Researcher: The surface our nanobody covers, on a Leptospira ribonuclease P protein component, spans a helix, neighbouring strands and loops.

The target is: MALKNPSTLRNKERIRGLFSGSNKISKYPITLLFRANGGLDTEILYCSDKTSQNAVQRNRTKRILRALVRENKDKIPDQMDIAIISKREIEDLDFTQRVELLASLLSKISQ

The starting nanobody is: QVQLQESGGGLVQPGGSLRLSCAASGTESFSIMTGWYRQAPGKERELVASIILGVFTEYAESVEGRFTISRDNVKNTLYLQMNSLKPEDTAMYYCRDDIYGSWGQGTQVTVSS

Predicted complex (target, then binder):
């Protein structure tokens, strides 16, 4: 089966549940929240860690995170709701460092 | 680290209202997950209300319909509007940044007839 890009998590109740009662792992500057979703395809919410006024910065952070998921498709667990939350300091790492960072965090979900 | 300071507590009669504020300062602003907690004497600290991603709200059952959490991202301030206050709402109220685990020092709310 070919790996596909996970869809964006948009369901409000699933987002609420993910933040209120999920597992949490971190490796600076990324935090993952994750929760089994009852057999659905994996969906991912992309967040900057701040609700700042600067929408340009928030969108840049989200674009970076989406690219990192594309590079790590083979490491995305099945049947999971995931929030990827990042500080803007992800910008201080180069692309290879960013990819390896997310890969490291994702490997911990499967344990 | 974000430094948090609550204000707006005080003494109020049952049925009254108060608005609590929590200002964030220091090197960082509030994260995407923040909330209000309270602790009455002799009891454990409990979640009162949370706001997630600036838009999703959750409330303790005991306060739903009476309290409203909100944020002003321009002012970097978290609010708790408390209406229809009851004696059982008497507690020290704390704001928290739940991503970073940062707490404020607390503001006392006393509801007394």
């Amino acid at each position: 089966m070919a790996l596909k890009n996970p869809s964006t998590l948009r369901n409000k109740e699933r987002i609420r549940g993910l933040f209120s009662g999920s597992n949490k792992i971190s490796k600076y500057p990324i935090t993952l929240l994750f929760r089994a979703n009852g057999g659905l395809d994996t969906e991912i919410l992309y967040c900057s860690d701040k609700t700042s006024q600067n929408a340009v910065q928030r969108n840049r952070t989200k674009r970076i995170l989406r690219a990192l998921v594309r590079e790590n498709k083979d490491k995305i667990p099945d049947q999971m709701d995931i929030a990827i939350i990042s500080k803007r300091e992800i910008e201080d790492l180069d692309f290879t460092q960013r990819v390896e960072l997310l890969a490291s965090l994702l490997s911990k979900i499967s344990q | 680290q974000v430094q948090l300071q609550e204000s707006g507590g005080g003494l109020v009669q049952p049925g009254g209202s108060l608005r609590l504020s929590c200002a964030a300062s220091g090197t960082e602003s509030f994260s995407i997950m923040t909330g209000w907690y309270r602790q009455a004497p002799g009891k454990e600290r409990e979640l009162v209300a949370s706001i997630i991603l600036g838009v999703f709200t959750e409330y303790a059952e005991s306060v739903e319909g009476r309290f409203t959490i909100s944020r002003d991202n321009v002012k970097n301030t978290l609010y708790l509007q408390m209406n229809s206050l009851k004696p059982e709402d008497t507690a020290m109220y704390y704001c928290r940044d739940d991503i970073y685990g940062s707490w404020g020092q607390g503001t006392q709310v006393t509801v007394s007839s």

Modeller: Every structure and binding verdict here comes from computation, not experiment. Numbering runs sequentially along each chain, without an antibody scheme. Substitutions are always in the binder, and each step is compared with the working design, the best so far.

Researcher: Step one pairs Gly54Ser in CDR2 with Tyr100Arg in CDR3. Gly54 grazes target Thr51, while Tyr100 hydrogen-bonds to target Asp49 and Lys87 and rests against Lys50. Does this undermine predicted binding?

Modeller: Yes, severely, and no reliable pose emerges. Arginine may be repelled by the lysines, though either substitution could be responsible.

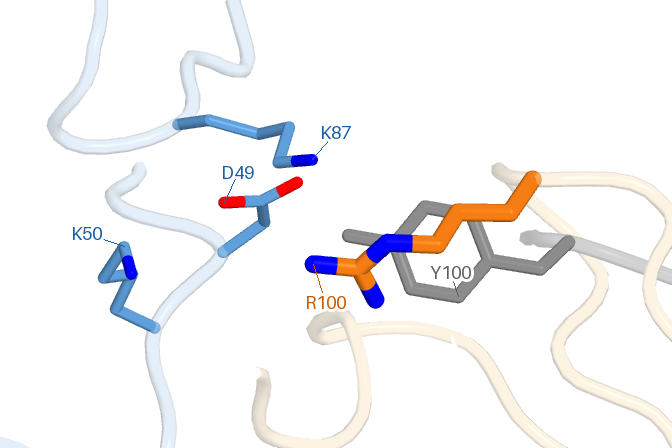
Tyr100Arg near Asp49, Lys50 and Lys87, with the old side chain gray, the new one orange and target residues blue. Throughout, dashed lines are the polar contacts of just the one model drawn; the description keeps to bonds found in a majority of the models.

Researcher: CDR2's Leu53 packs against target Phe19 and Cys47. Is predicted binding better with Leu53Ile?

Modeller: No, far worse, with no dependable pose. Both residues are hydrophobic, so shape probably matters: isoleucine branches closer to the backbone.

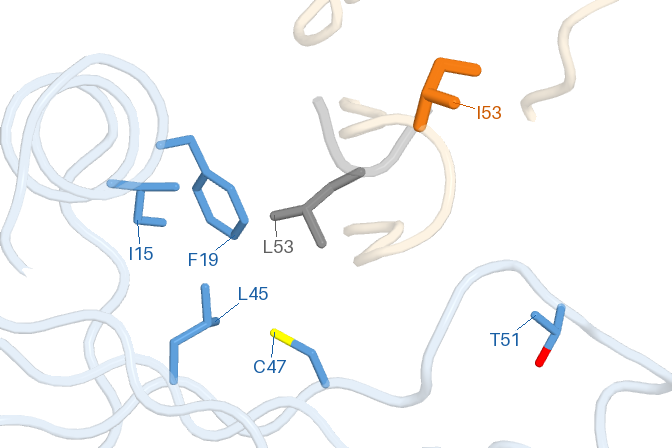
Leu53Ile near target Phe19, Leu45 and Cys47.

Researcher: Next come Ile52Thr and Asp98Glu. CDR2's Ile52 lies against target Phe19, and CDR3's Asp98 brushes target Lys24. Does the modelled binder become less sticky?

Modeller: Yes, less sticky, and its placement is uncertain. A hydroxyl may suit the phenyl ring poorly, but the two effects cannot be separated.

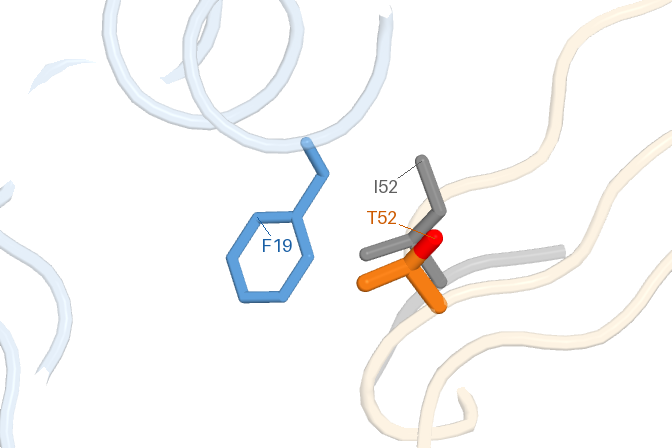
Ile52Thr beside target Phe19.

Researcher: CDR1's Glu28 forms salt bridges with target Lys50 and Lys87, close to Asp49, the same trio Tyr100 meets. With Glu28Asp and Tyr100Asp, does predicted binding go up, down or stay flat?

Modeller: Down sharply, without a trustworthy pose. The shorter acid at 28 might not reach the lysines.

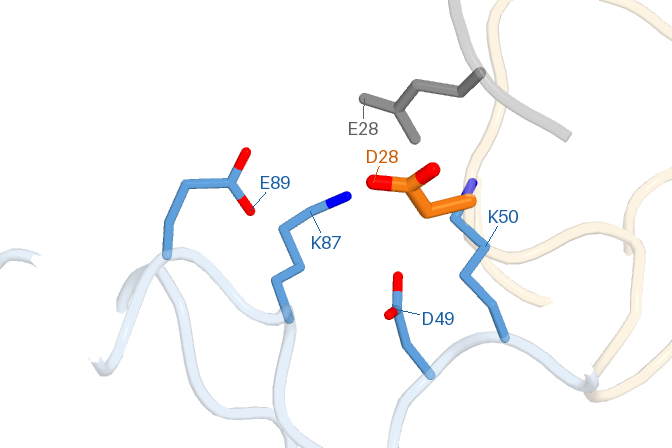
Glu28Asp laid onto the earlier pose, near target Asp49, Lys50 and Lys87.

Researcher: Now Glu28Asp comes with Ile32His. CDR1's Ile32 contacts target Phe19, Cys47, Ile85 and Asp49 through Thr51. Does this undermine the predicted interface?

Modeller: Yes, badly, leaving no convincing pose. Histidine may be too polar for that partly hydrophobic spot. Glu28Asp is also suspect, but never appears alone.

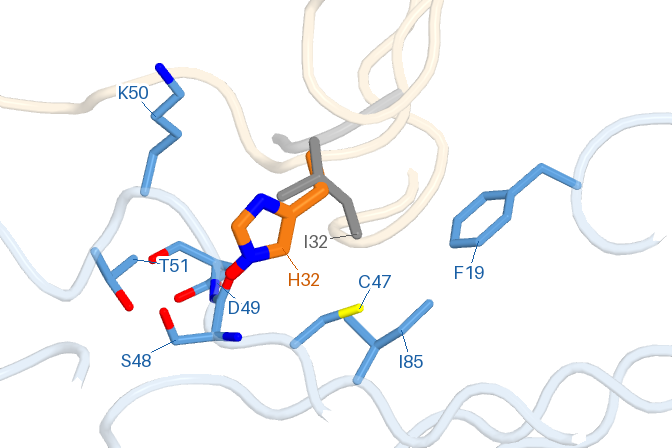
Ile32His near target Phe19, Cys47, Asp49 and Ile85.

Researcher: In CDR1, Ser29's backbone hydrogen-bonds to target Lys50, and Phe30 skims target Asp49 through Thr51. Do Ser29Ile and Phe30Tyr improve predicted binding?

Modeller: No, it is worse. With the pose unresolved, the contacts offer no explanation.

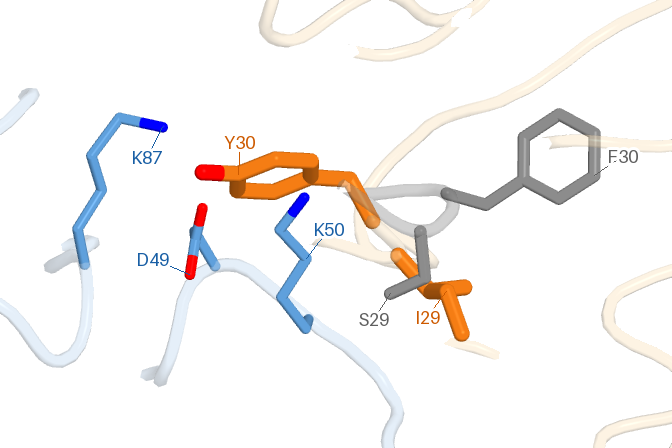
Ser29Ile and Phe30Tyr laid onto the earlier pose, near target Asp49, Lys50 and Lys87.

Researcher: Neither CDR2's Glu58 nor CDR3's Gly101 touches the target consistently. Do Glu58Lys and Gly101Asp make the modelled binder less sticky?

Modeller: No, stickier, and both enter the working design. Lys58 meets target Ser20, and Asp101 forms a salt bridge with target Lys24. Binder Ile99 loses its backbone hydrogen bond to that lysine, and binder Arg96 now sits near it. The new charge pair plausibly helps, though Lys58 may contribute too.

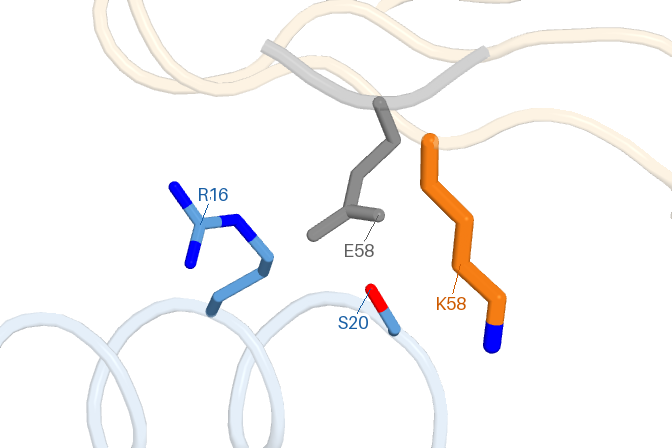
Glu58Lys near target Arg16 and Ser20.

Researcher: Then come Arg96Gln and Ile99His in CDR3. Arg96 lies near the like-charged target Lys24, and Ile99 lightly touches target Lys24, Thr31 and Ile85. Is predicted binding up, down or flat?

Modeller: Far down, with no credible pose. Any relief of repulsion may be outweighed by a disturbed loop or the loss of a hydrophobic side chain.

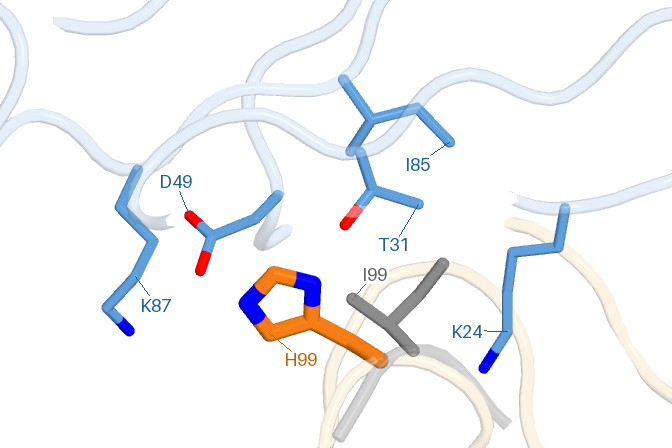
Ile99His laid onto the earlier pose, near target Lys24, Thr31 and Ile85.

Researcher: Tyr100 currently hydrogen-bonds to target Asp49. Does Tyr100Asp alone undermine predicted binding?

Modeller: No, it builds on the working design and is kept. Asp100 forms salt bridges with target Lys50 and Lys87, which probably outweigh having Asp49 nearby. CDR1 also shifts, with Ser29 and Phe30 gaining hydrogen bonds and Ile32 losing some contacts. The earlier loss with Tyr100Asp may therefore reflect Glu28Asp or the different background.

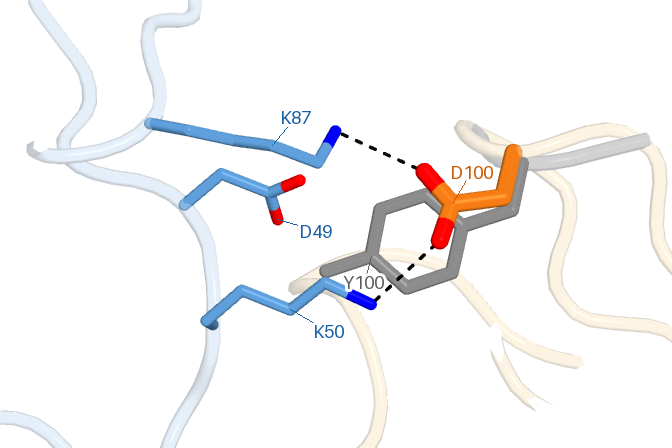
Tyr100Asp near target Asp49, Lys50 and Lys87.

Researcher: Phe30's backbone now hydrogen-bonds to target Thr51, and Ile52 still rests on target Phe19. Is predicted binding better with Phe30Ile and Ile52Val?

Modeller: Yes, better, and both carry forward. Val52 stays on Phe19 and, unlike threonine, remains wholly nonpolar. Ile30 has no steady contact and Ser29 loses hydrogen bonds, while binder Ile99 settles against target Ile85 and binder Asp97 nears target Asp49. These changes don't clearly explain the gain.

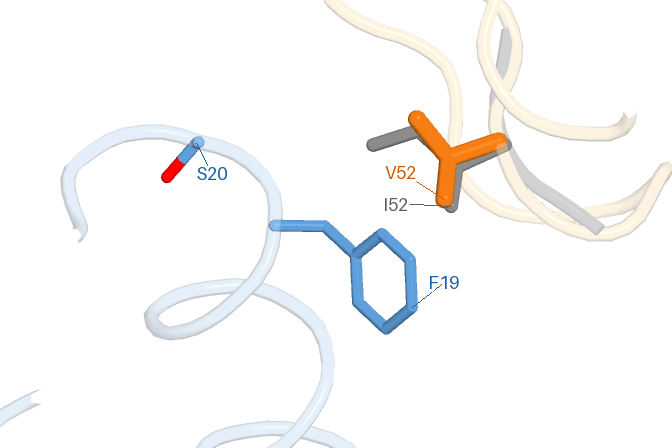
Ile52Val near target Phe19 and Ser20.

Researcher: CDR2's Phe56 lies against Lys12, Ile15 and Arg16 on the target helix, and Asp98's backbone hydrogen-bonds to target Lys24. Do Phe56Trp and Asp98Pro reduce predicted stickiness?

Modeller: Yes, greatly. Pro98 keeps the backbone bond, but Trp56 retains only Lys12. The larger ring may fit the helix poorly, although proline also removes a charge and stiffens CDR3.

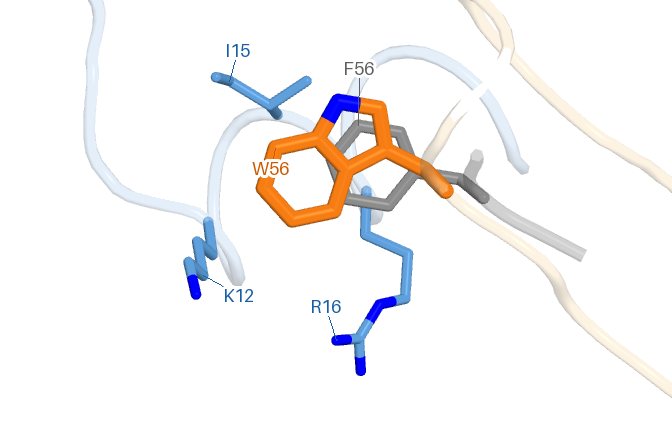
Phe56Trp near target Lys12, Ile15 and Arg16.

Researcher: Leu53 covers target Phe19, and Asp101 pairs with target Lys24. Which way do Leu53Gly and Asp101Gly move predicted binding?

Modeller: Steeply down. Neither glycine holds a contact, and binder Ile32 leaves target Cys47. Losing both hydrophobic packing and a salt bridge is the likely cause, in unknown shares.

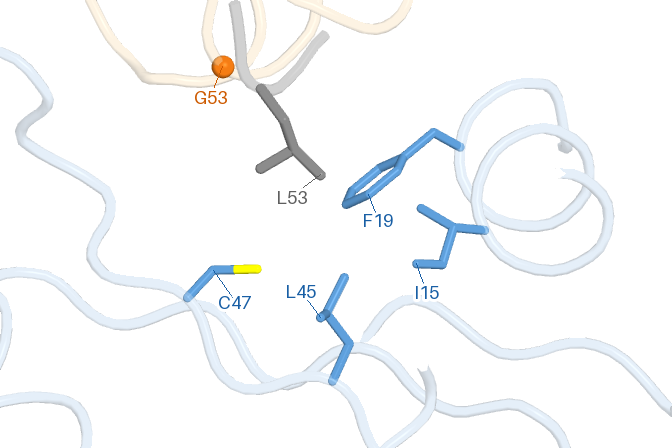
Leu53Gly near target Phe19, Leu45 and Cys47.

Researcher: CDR1's Ser31 hydrogen-bonds to target Asp49, and Phe56 sits on the helix. Do Ser31Glu and Phe56Gln undermine the predicted interface?

Modeller: Yes, heavily, and no pose is well supported. Glutamate could repel Asp49, and glutamine lacks the ring's broad nonpolar face.

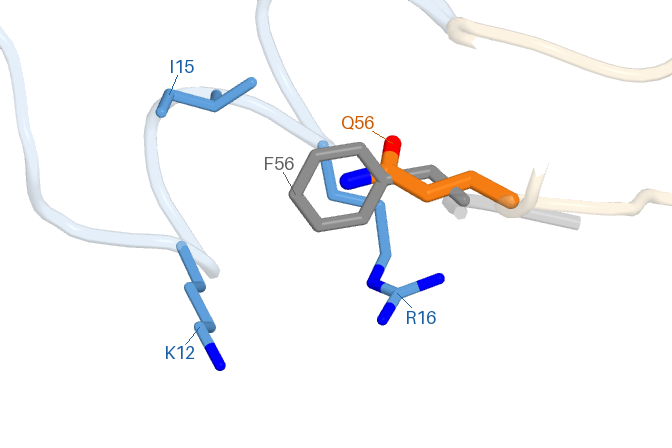
Phe56Gln near target Lys12, Ile15 and Arg16.

Researcher: Ile32 touches target Cys47 and Asp49, with a backbone hydrogen bond to the latter. Does Ile32Asn, with Phe56Tyr at the helix contact, give better predicted binding?

Modeller: No, much worse, and the pose is unreliable. Both add polarity to packing positions, so either could be the cause.

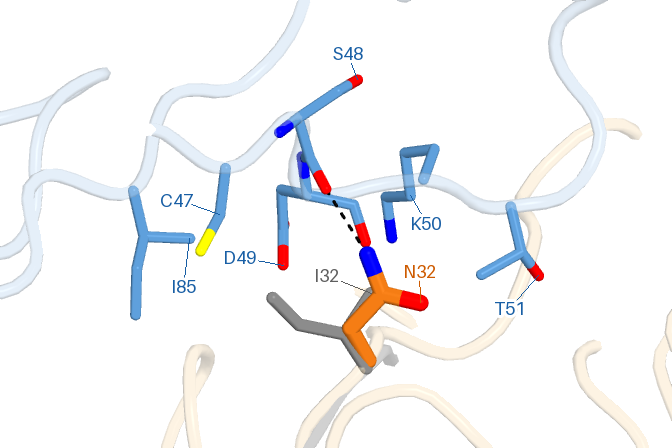
Ile32Asn near target Cys47, Asp49 and Ile85.

Researcher: Ser31Pro and Leu53Trp replace the residues meeting target Asp49 and Phe19, respectively. Does the modelled binder become less sticky?

Modeller: Yes, much less. Trp53 reaches target Phe19, Leu45 and Cys47, but binder Ile32 loses Cys47. Pro31 touches target Lys50 and gives up the Asp49 hydrogen bond. The extra packing apparently cannot make up for those losses.

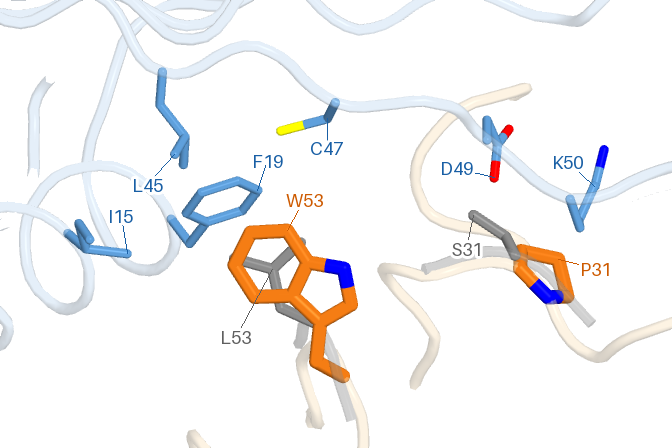
Leu53Trp and Ser31Pro near target Phe19, Leu45, Cys47, Asp49 and Lys50.

Researcher: Ser31Thr alone changes that same hydrogen-bond partner of target Asp49. Is predicted binding up, down or flat?

Modeller: Down. Thr31 leans against target Lys50, and the Asp49 bond disappears. Threonine still has a hydroxyl, so its added methyl probably disturbs the geometry.

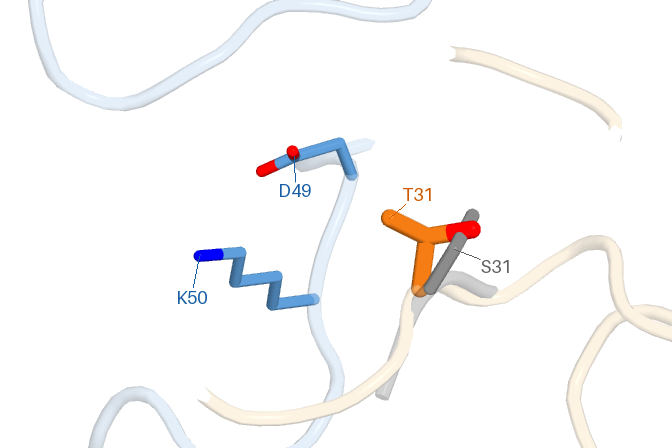
Ser31Thr near target Asp49 and Lys50.

Researcher: Which design is best overall?

Modeller: The one from step ten, carrying Phe30Ile, Ile52Val, Glu58Lys, Tyr100Asp and Gly101Asp. It is predicted to bind far better than the start, with a confidently modelled interface.

Its sequence is: QVQLQESGGGLVQPGGSLRLSCAASGTESISIMTGWYRQAPGKERELVASIVLGVFTKYAESVEGRFTISRDNVKNTLYLQMNSLKPEDTAMYYCRDDIDDSWGQGTQVTVSS

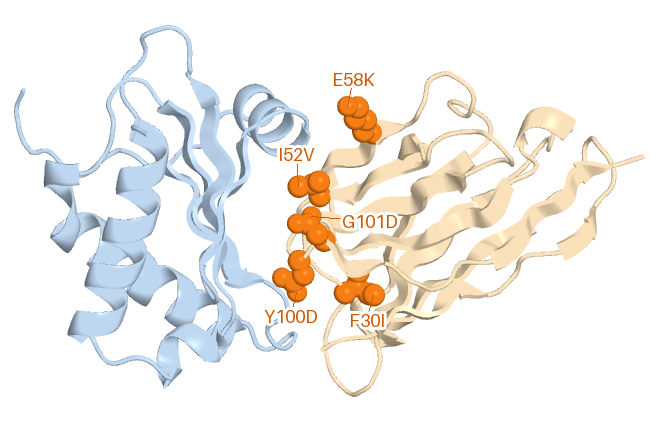
The final complex, with the target pale blue, the binder pale orange and side chains that differ from the start as orange spheres.

Researcher: What does this target want from a binder?

Modeller: The predictions favor acidic CDR3 residues facing its lysines: Asp97 and Asp100 at target Lys50, Asp100 also at Lys87, and Asp101 at Lys24. They favor nonpolar side chains nearby, with binder Met33, Val52 and Leu53 around target Phe19, Ile32 against Cys47, Ile99 against Ile85, and Phe56 along the helix. Binder position 31 suits a small serine that can hydrogen-bond to target Asp49.

The clearest things to avoid are even the conservative swaps Leu53Ile and Ser31Thr, each unfavorable alone. On the weaker evidence of paired substitutions, the predictions also discourage polar residues at the packing positions, tryptophan at 53 or 56, and a positive charge at 100.